Designing a minibinder against the chemotaxis protein CheW

The binder covers a largely hydrophobic stretch of CheW, where several strands lie between a short helical segment and a proline-rich loop, with charged side chains around the rim. All structures and binding outcomes here come from computer prediction, not from measurement.

The target sequence is: MAQALTALLAGGDDRQVISFEVAGQEFCLDVGSVRELRGFTEPTPMPDSPPYVTGVINLRGTVMPVIDLRARLGFAGLDAAARPVIVVIESGDDCAGLMVDAVCDTYTVAPEDVTPPPGFSEYSGDGLVSAVIKAGDKMIILLSADTLLPQGLAAAA

The starting binder, 66 residues long, is: SRMRRRIRDFLRVSGFSRREFRRLFSLALNPEEDRAEYIRLLGRLSLKAYIIFIVIFFNYKLFGNN

Structure prediction before any mutation:
Amino acid sequence: MAQALTALLAGGDDRQVISFEVAGQEFCLDVGSVRELRGFTEPTPMPDSPPYVTGVINLRGTVMPVIDLRARLGFAGLDAAARPVIVVIESGDDCAGLMVDAVCDTYTVAPEDVTPPPGFSEYSGDGLVSAVIKAGDKMIILLSADTLLPQGLAAAA
Amino acid sequence: SRMRRRIRDFLRVSGFSRREFRRLFSLALNPEEDRAEYIRLLGRLSLKAYIIFIVIFFNYKLFGNN
């Protein structure tokens, strides 16, 4: 009780992230970029999509692409998760489902525990890796929802 | 160790020699030494190799000698 109340009152410049696992490594997104979490639903295949887009799903009338994050990060061809999860992300008017191996936790992280990725901003993986976060004895890689959304594919279609 | 395995994975995925890895690692610690070489080495990495490198580098930087 007191810890929960203290956390609510301690606001400020801390940020909240939700973490998930892909290929044995923990990644995260700003909670503000995540619309919802849901269990895996087999996507409907879509022709002429990038290899990391497995298809589309219809979520309460909204059709969105599903991104296989394992494939997006270059880990395709490894063992698939037995029970993947879809993390629904948004940026502006665009939405996508990220297929991940498992959802882990939410974290409140202080600014001093957030470190820029190696390299210069325009070069660090096309901006996909936004930061590296220290959460206790864990290292978590912060991804950019804006960069994950298949804007090139959506624009071309 | 886990770190040794990660370095082996990086070398396999990237095609880097151990000397090239050490150079990249050194430049990541001090990019001002030669920014052009740093950019060139990073540009040779696939996204997969880049992610592995981040894991190696930041485990070292955040937790010291693991």

The binder meets this surface with its third and fourth helices. The third lies along the target's loop, from Gly119 to Tyr123, while the fourth runs from the target's Leu73 and Phe75, past Pro118, to Lys134. Each mutant is made from the best design so far, the current lead, and compared with it.

What happens if the binder's Ile54 becomes its isomer, in Ile54Leu? The change is predicted to be harmless, with about the same rank, and the starting design remains the lead. Isoleucine sits against the target's Pro118, Val129 and Ile141. Leucine, equally nonpolar but branched farther from the backbone, keeps only Pro118, and the binder settles into a different pose.

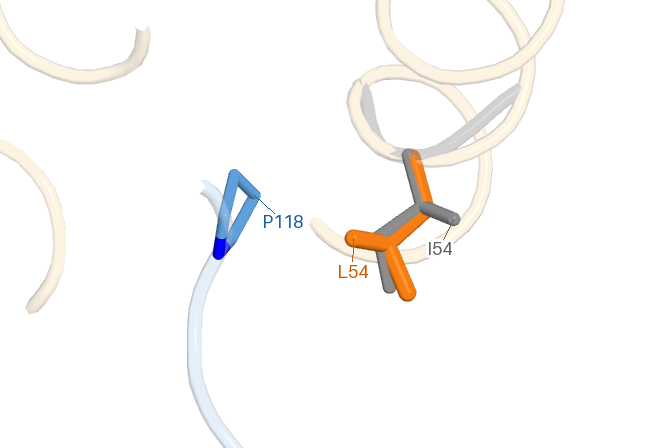
Ile54Leu near the target's Pro118, with the old binder laid onto the new pose, the old side chain gray, the new one orange and target residues blue. Only one of the repeated predictions is pictured each time, with dashes for its possible hydrogen bonds; some don't hold up in repeat predictions, and the text doesn't count them.

How about larger rings in the fourth helix, with Ile51Phe and Phe63Trp? The modelled interaction gets weaker. The binder's Ile51 nestles against the target's Phe27 and Phe75, and its Phe63 rests on Lys134, Asp137 and Lys138 of the target. The mutant cannot be placed reliably on CheW. Crowding is plausible, but either mutation could be responsible.

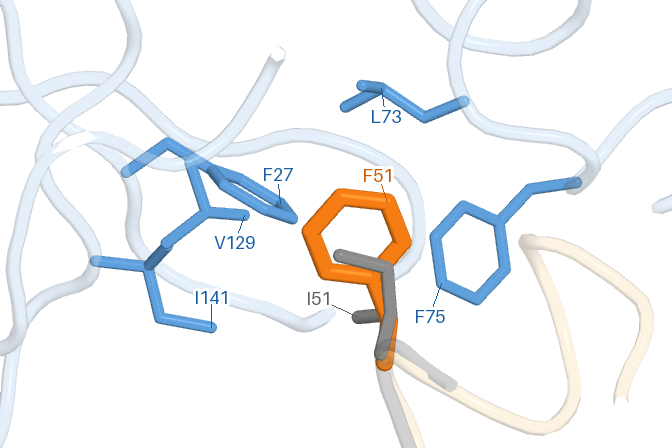
Ile51Phe beside the target's Phe27, Leu73 and Phe75.

And if two side chains shrink, with Leu47Ala and Phe63Leu? This pair ranks worse, with no dependable pose. Leu47 covers the target's Leu73 and Leu128 at one end of the binder's fourth helix, while Phe63 lies at the other. Both mutations remove nonpolar surface, which may loosen the fit, though their effects cannot be separated.

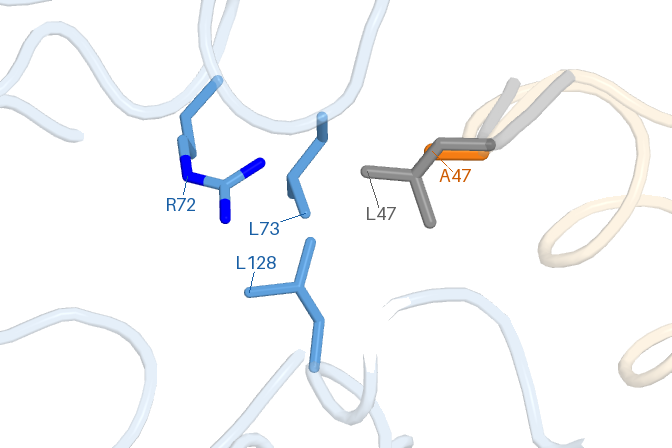
Leu47Ala with the target's Arg72, Leu73 and Leu128.

What does a positive charge do at binder position 58, in Phe58Lys? It is predicted to be harmful. The phenylalanine lies among the target's Thr115, Pro118, Val132 and Met139, none of which offers a countercharge. The mutant's placement is uncertain, but the cost of taking a charged amine out of water is a likely cause.

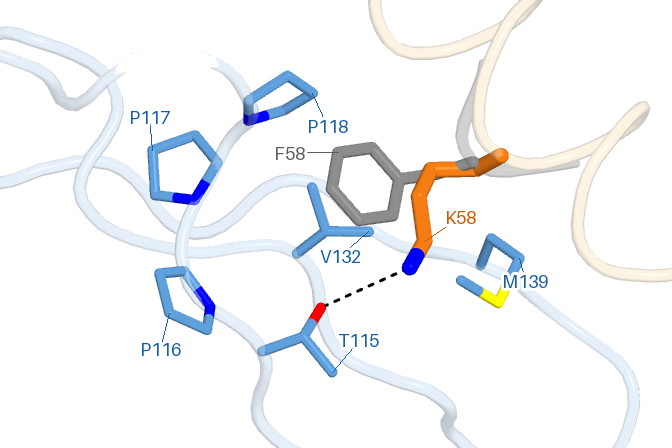
Phe58Lys among the target's Thr115, Pro118, Val132 and Met139.

Where do Ile54Lys and Phe63His take the design? Together they bring a predicted loss and leave the pose unresolved. Lysine replaces the binder residue facing the target's nonpolar Pro118, Val129 and Ile141, and histidine puts a more polar ring where Phe63 meets the target's Lys134. The lysine looks the poorer chemical match, although this pair cannot establish that.

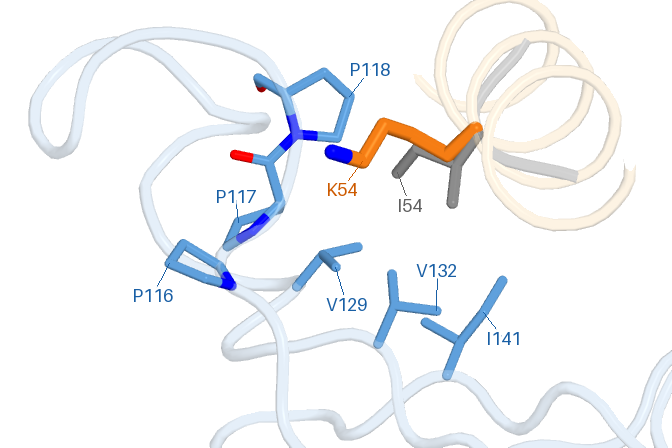
Ile54Lys, laid onto the earlier pose, near the target's Pro118, Val129 and Ile141.

What about a different kind of ring, with Phe58Pro? The mutant ranks worse, and no convincing complex emerges. Proline is too short to reach across the target's Thr115, Val132 and Met139 as phenylalanine does. It also lacks the backbone NH that a helix uses for hydrogen bonding, so it may distort the binder's fourth helix.

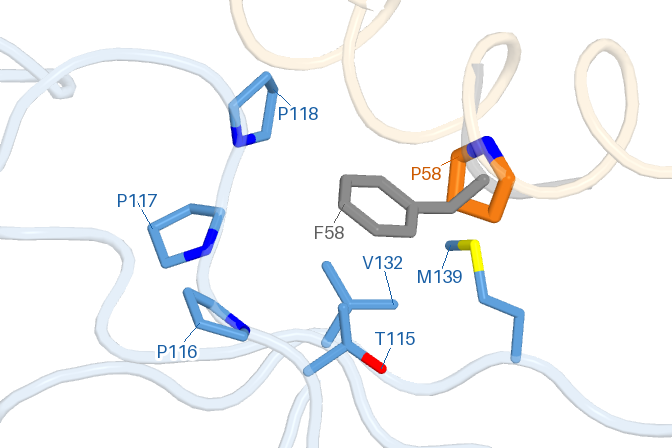
Phe58Pro, laid onto the earlier pose, near the target's Thr115, Pro118 and Val132.

How does a negative charge fare, in Ile54Glu? The modelled interaction weakens, and the binder's position becomes uncertain. The target's Pro118, Val129 and Ile141 surround the original isoleucine with hydrocarbon. A carboxylate there would probably give up its water without finding a polar partner.

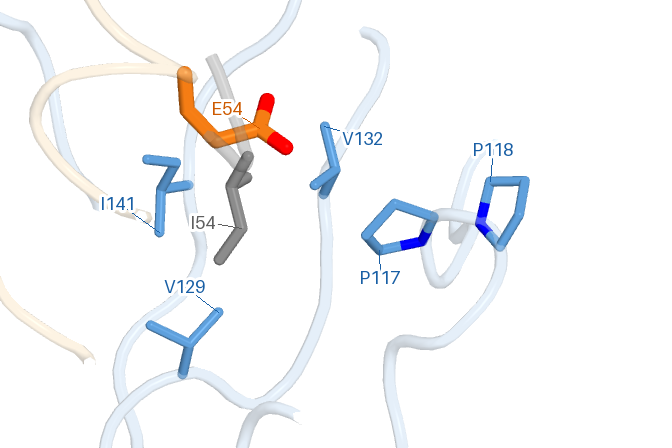
Ile54Glu facing the target's Pro118, Val129 and Ile141.

Suppose two leucines turn aromatic, with Leu47Phe and Leu62Phe? The combination is predicted to be harmful. In the lead, the binder's Leu47 touches the target's Leu73 and Leu128, and its Leu62 touches only Lys134. Phenylalanine is wider and stiffer than leucine, but without a trustworthy pose we cannot tell from this mutant how either ring fits.

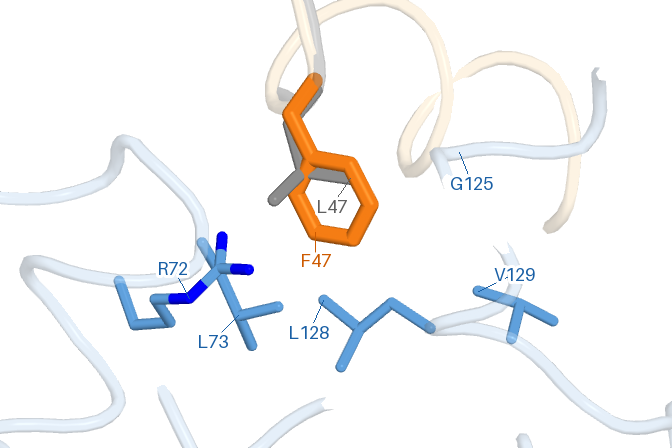
Leu47Phe, laid onto the earlier pose, beside the target's Leu73 and Leu128.

What comes of pairing Arg44Glu with Ile51Val? The result is a predicted loss, with no settled pose. Arg44, in the binder's third helix, has no consistent contact with CheW, whereas Ile51 meets the target's Phe27 and Phe75. Valine is one carbon smaller and might leave a gap against those rings, but the charge reversal could also contribute.

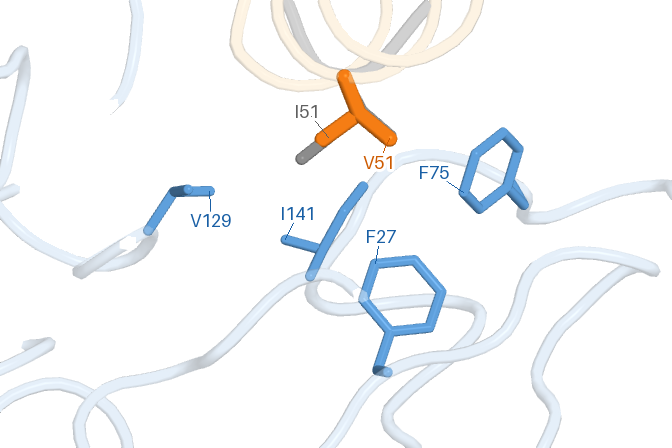
Ile51Val next to the target's Phe27 and Phe75.

How does a flexible nonpolar chain do, in Ile54Met? It ranks worse, and the binder finds no clear placement. Methionine should be chemically at home beside the target's Pro118, Val129 and Ile141. Since leucine is tolerated here, the site may prefer a compact, branched side chain to a long one.

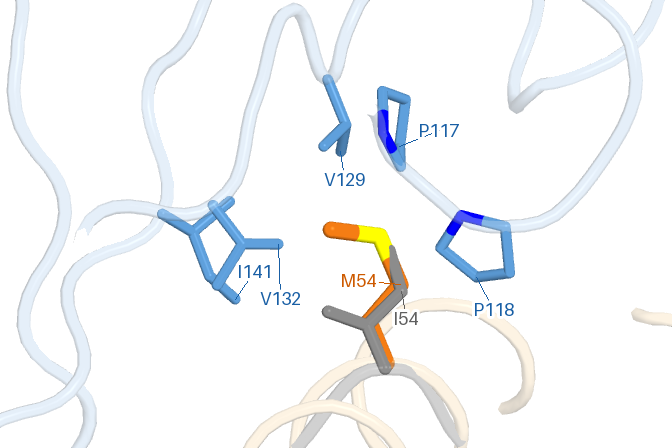
Ile54Met, laid onto the earlier pose, among the target's Pro118, Val129 and Ile141.

What if Arg4Glu is combined with Leu62Phe? The predicted gain is large, and this mutant becomes the current lead. Position 4, in the binder's first helix, makes no lasting contact with CheW before or after. At position 62, leucine reaches only the target's Lys134, while phenylalanine also covers Val132 and Met139. The binder's Ile39 picks up a contact with the target's Glu122 too.

The broader nonpolar contact is an appealing explanation, though the pair does not isolate it. It also suggests that Leu47Phe was the difficulty in the earlier mutant containing Leu62Phe.

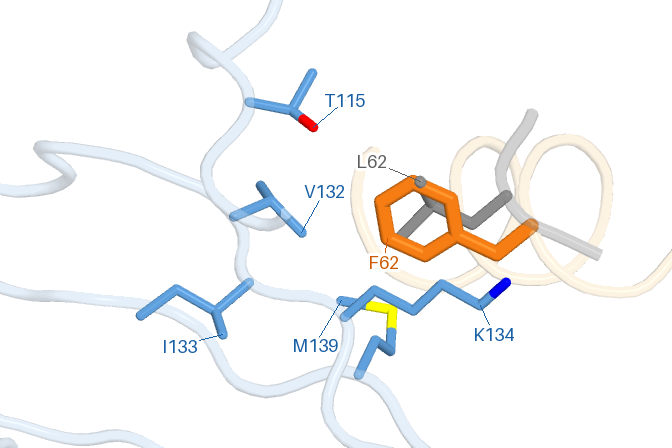
Leu62Phe with the target's Val132, Lys134 and Met139.

What follows from the neighboring mutations Phe58Tyr and Asn59Gly? The modelled interaction gets much weaker, and the pose shifts. The binder's Phe58 touches the target's Thr115, Pro118 and Val132, but tyrosine retains only Pro118. Glycine gives up the contact of Asn59 with the target's Met139. The added hydroxyl may be hard to bury, and glycine tends to destabilize helices, so either could be at fault.

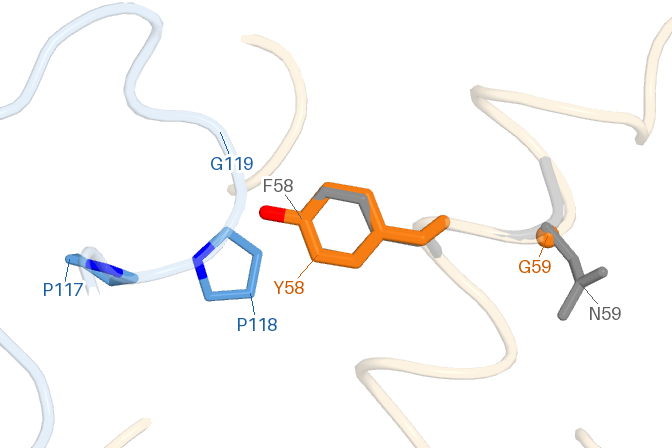
Phe58Tyr and Asn59Gly near the target's Pro117, Pro118 and Gly119, with the old binder laid onto the new pose.

What if the end of the fourth helix turns polar, with Phe62Gln and Phe63Ser? The pair is predicted to be harmless, ranking about level with the lead, which stays in place. Glutamine only grazes the target's Lys134, Asp137, Lys138 and Met139, and serine makes no regular contact, so the packing of both rings is largely gone.

Elsewhere, the binder's Tyr38 gains the target's Gly119 and Glu122, its Leu42 trades Pro118 for Glu122, and its Tyr50 loses packing against Pro118 and Val129. This rearrangement may compensate, and polar residues may suit the charged rim, but the contacts do not fully explain the tie.

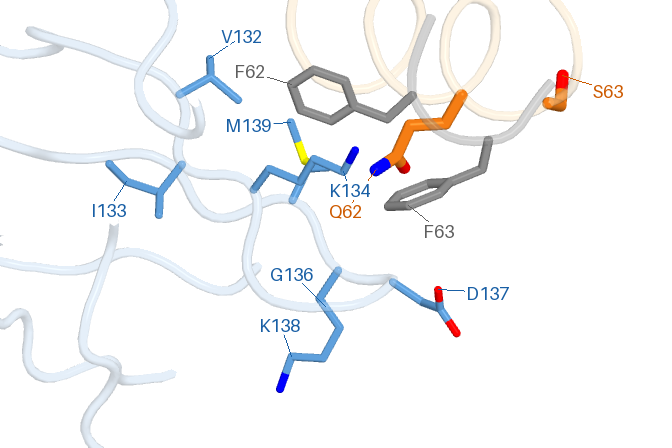
Phe62Gln and Phe63Ser beside the target's Lys134, Asp137, Lys138 and Met139.

What does Leu29Lys, in the binder's second helix, do? It is predicted to be helpful and is carried forward into a new lead. Neither leucine nor lysine has a steady contact with CheW, so the interface offers no explanation. Lysine may simply suit that part of the binder's own surface better.

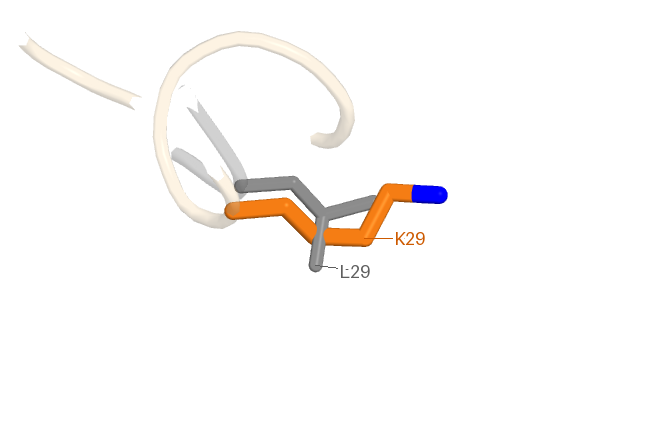
Leu29Lys, with no target residue close enough to be drawn.

What happens when position 62 is changed back, with Phe62Leu? The mutant ranks far worse. In the current lead, the binder's phenylalanine spans the target's Val132, Ile133, Lys134 and Met139, whereas leucine holds only Lys134. This single mutation supports crediting Phe62 for much of the earlier predicted gain, probably through its wider reach. The ring is not indispensable in every setting, however, since glutamine was tolerated alongside Ser63.

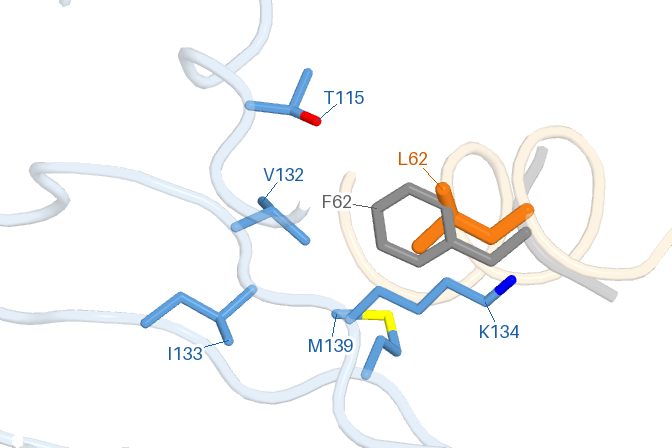
Phe62Leu near the target's Val132, Ile133, Lys134 and Met139.

How do Arg6Gln and Val55Pro fare together? They bring a large predicted loss. Binder position 6 stays clear of CheW with either residue. Val55 leans on the target's Gln25, while proline only brushes Gln25 and Met139. The third helix changes its contacts too: Arg35 gains the target's Phe120 and Tyr38 gains packing and a hydrogen bond at Gly119, while Ile39 loses Glu122 and Leu42 loses Pro118. Proline in the middle of the fourth helix is the likelier cause, though it is not tested alone.

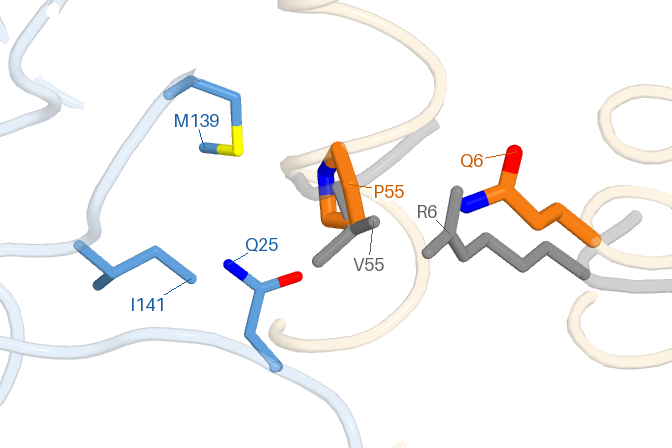
The Val55Pro and Arg6Gln mutant, shown with the target's Gln25, Met139 and Ile141.

What about a hydroxyl at position 51, with Ile51Thr? The modelled interaction is far weaker, and no pose can be trusted. The binder's isoleucine lies against the target's Phe27, Leu73 and Phe75. Threonine keeps the branching but is smaller and polar, so it probably fills this oily site poorly. Together with the mutants containing phenylalanine and valine, this hints that both size and character matter here.

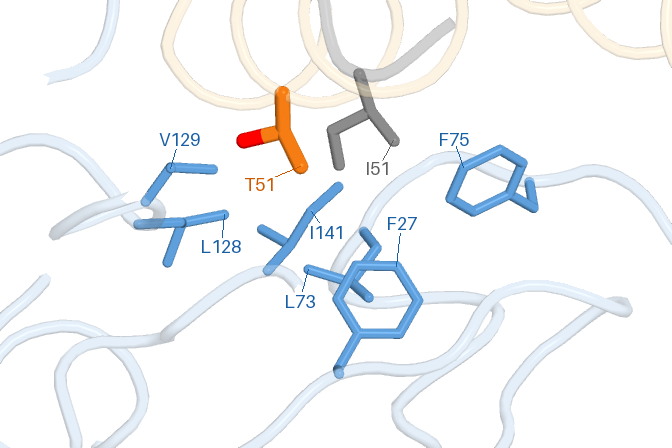
Ile51Thr against the target's Phe27, Leu73 and Phe75.

What is the effect of Tyr38Phe with Phe58Met? The pair ranks better, and both mutations enter the current lead. Tyr38, in the binder's third helix, only skims the target's Pro118 and Gly119, whereas phenylalanine sits against Gly119 and Glu122. Met58 keeps the old ring's partners on the target: Thr115, Pro118, Val132 and Met139.

Nearby, the binder's Ile54 gains the target's Pro117 and its Phe57 gains Pro118, while Leu42 moves from Pro118 to Glu122 and Tyr50 loses packing against Pro118 and Val129. Dropping a hydroxyl and adding a pliable nonpolar chain may let the helices settle around the loop, but neither mutation can be credited alone.

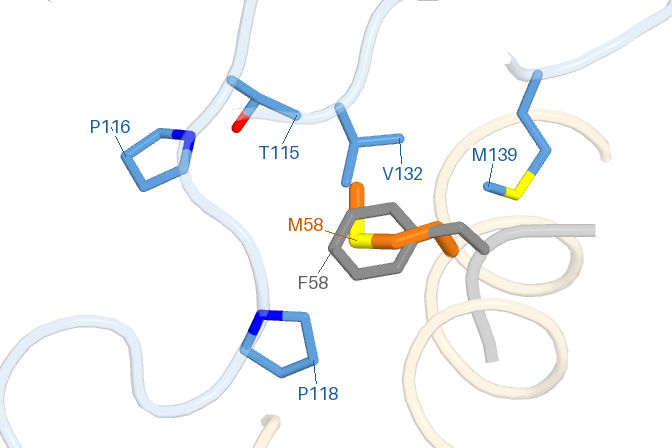
Phe58Met among the target's Thr115, Pro118, Val132 and Met139.

What do the charged mutations Phe38Glu and Leu47Arg do? They are predicted to be very harmful. Glutamate hardly reaches the target's Gly119 and loses the ring's contact with Glu122, whose charge it shares. Arg47 still touches the target's Leu73, and it forms a salt bridge with Asp126 and a hydrogen bond to the backbone of Arg72. But it also comes close to the positive charge of Arg72 and loses the backbone hydrogen bond that Leu47 makes with the target's Tyr123.

The binder's Leu42, Ile54 and Asn59 lose contacts as well, with Glu122, Pro118 and Met139 respectively. Repulsion and lost packing seem to outweigh the new polar bonds, though we cannot apportion the effect between the mutations.

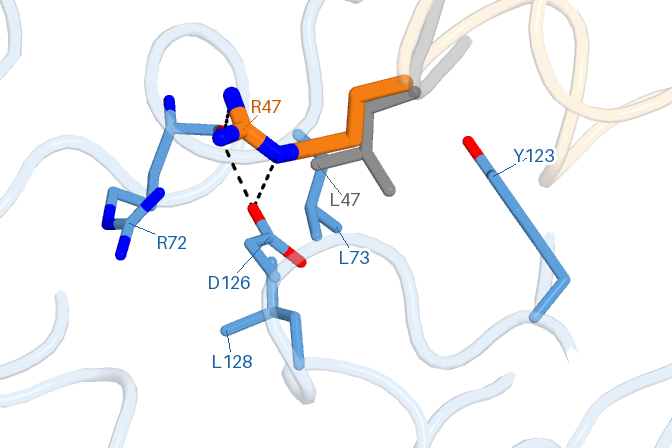
Leu47Arg with the target's Arg72, Leu73, Tyr123 and Asp126.

The best design overall carries Arg4Glu, Leu29Lys, Tyr38Phe, Phe58Met and Leu62Phe. It ranks far better than the start, and its interface is predicted with confidence.

Its sequence is: SRMERRIRDFLRVSGFSRREFRRLFSLAKNPEEDRAEFIRLLGRLSLKAYIIFIVIFMNYKFFGNN

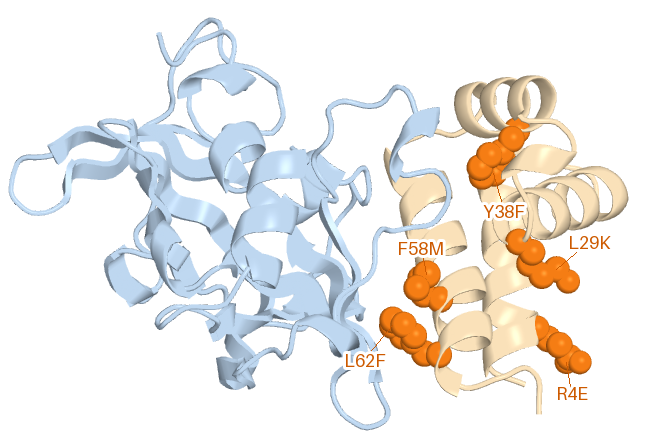
The final complex, with CheW pale blue, the binder pale orange and the side chains that differ from the start as orange spheres.

So what does CheW want from a binder? The predictions favor an unbroken helix with a nonpolar face fitted to the target. That means leucine at binder position 47 against the target's Leu73, and isoleucine at 51 against Phe27, Leu73 and Phe75. Position 54 needs a compact, branched hydrophobe beside Pro118, Val129 and Ile141, and 58 a sizeable nonpolar residue, methionine or phenylalanine, between Pro118 and Val132. At 62, phenylalanine is favored over leucine for covering Val132 through Lys134 and Met139, although glutamine there with serine at 63 is tolerated.

On the third helix, the favored design lays Phe38 against the target's Gly119 and Glu122, and Arg35 forms a salt bridge with Glu122. Hydrogen bonds to the target's Leu73, Pro118 and Tyr123 complete the fit. Away from the interface, lysine is preferred to leucine at binder position 29.

The predictions argue against charge at binder positions 54 and 58, a small polar residue at 51, and proline within the fourth helix. Less certainly, because the evidence comes from paired mutations, they also discourage resizing residues 47 and 51, placing glycine at 59, and bringing like charges close to the target's Arg72 or Glu122.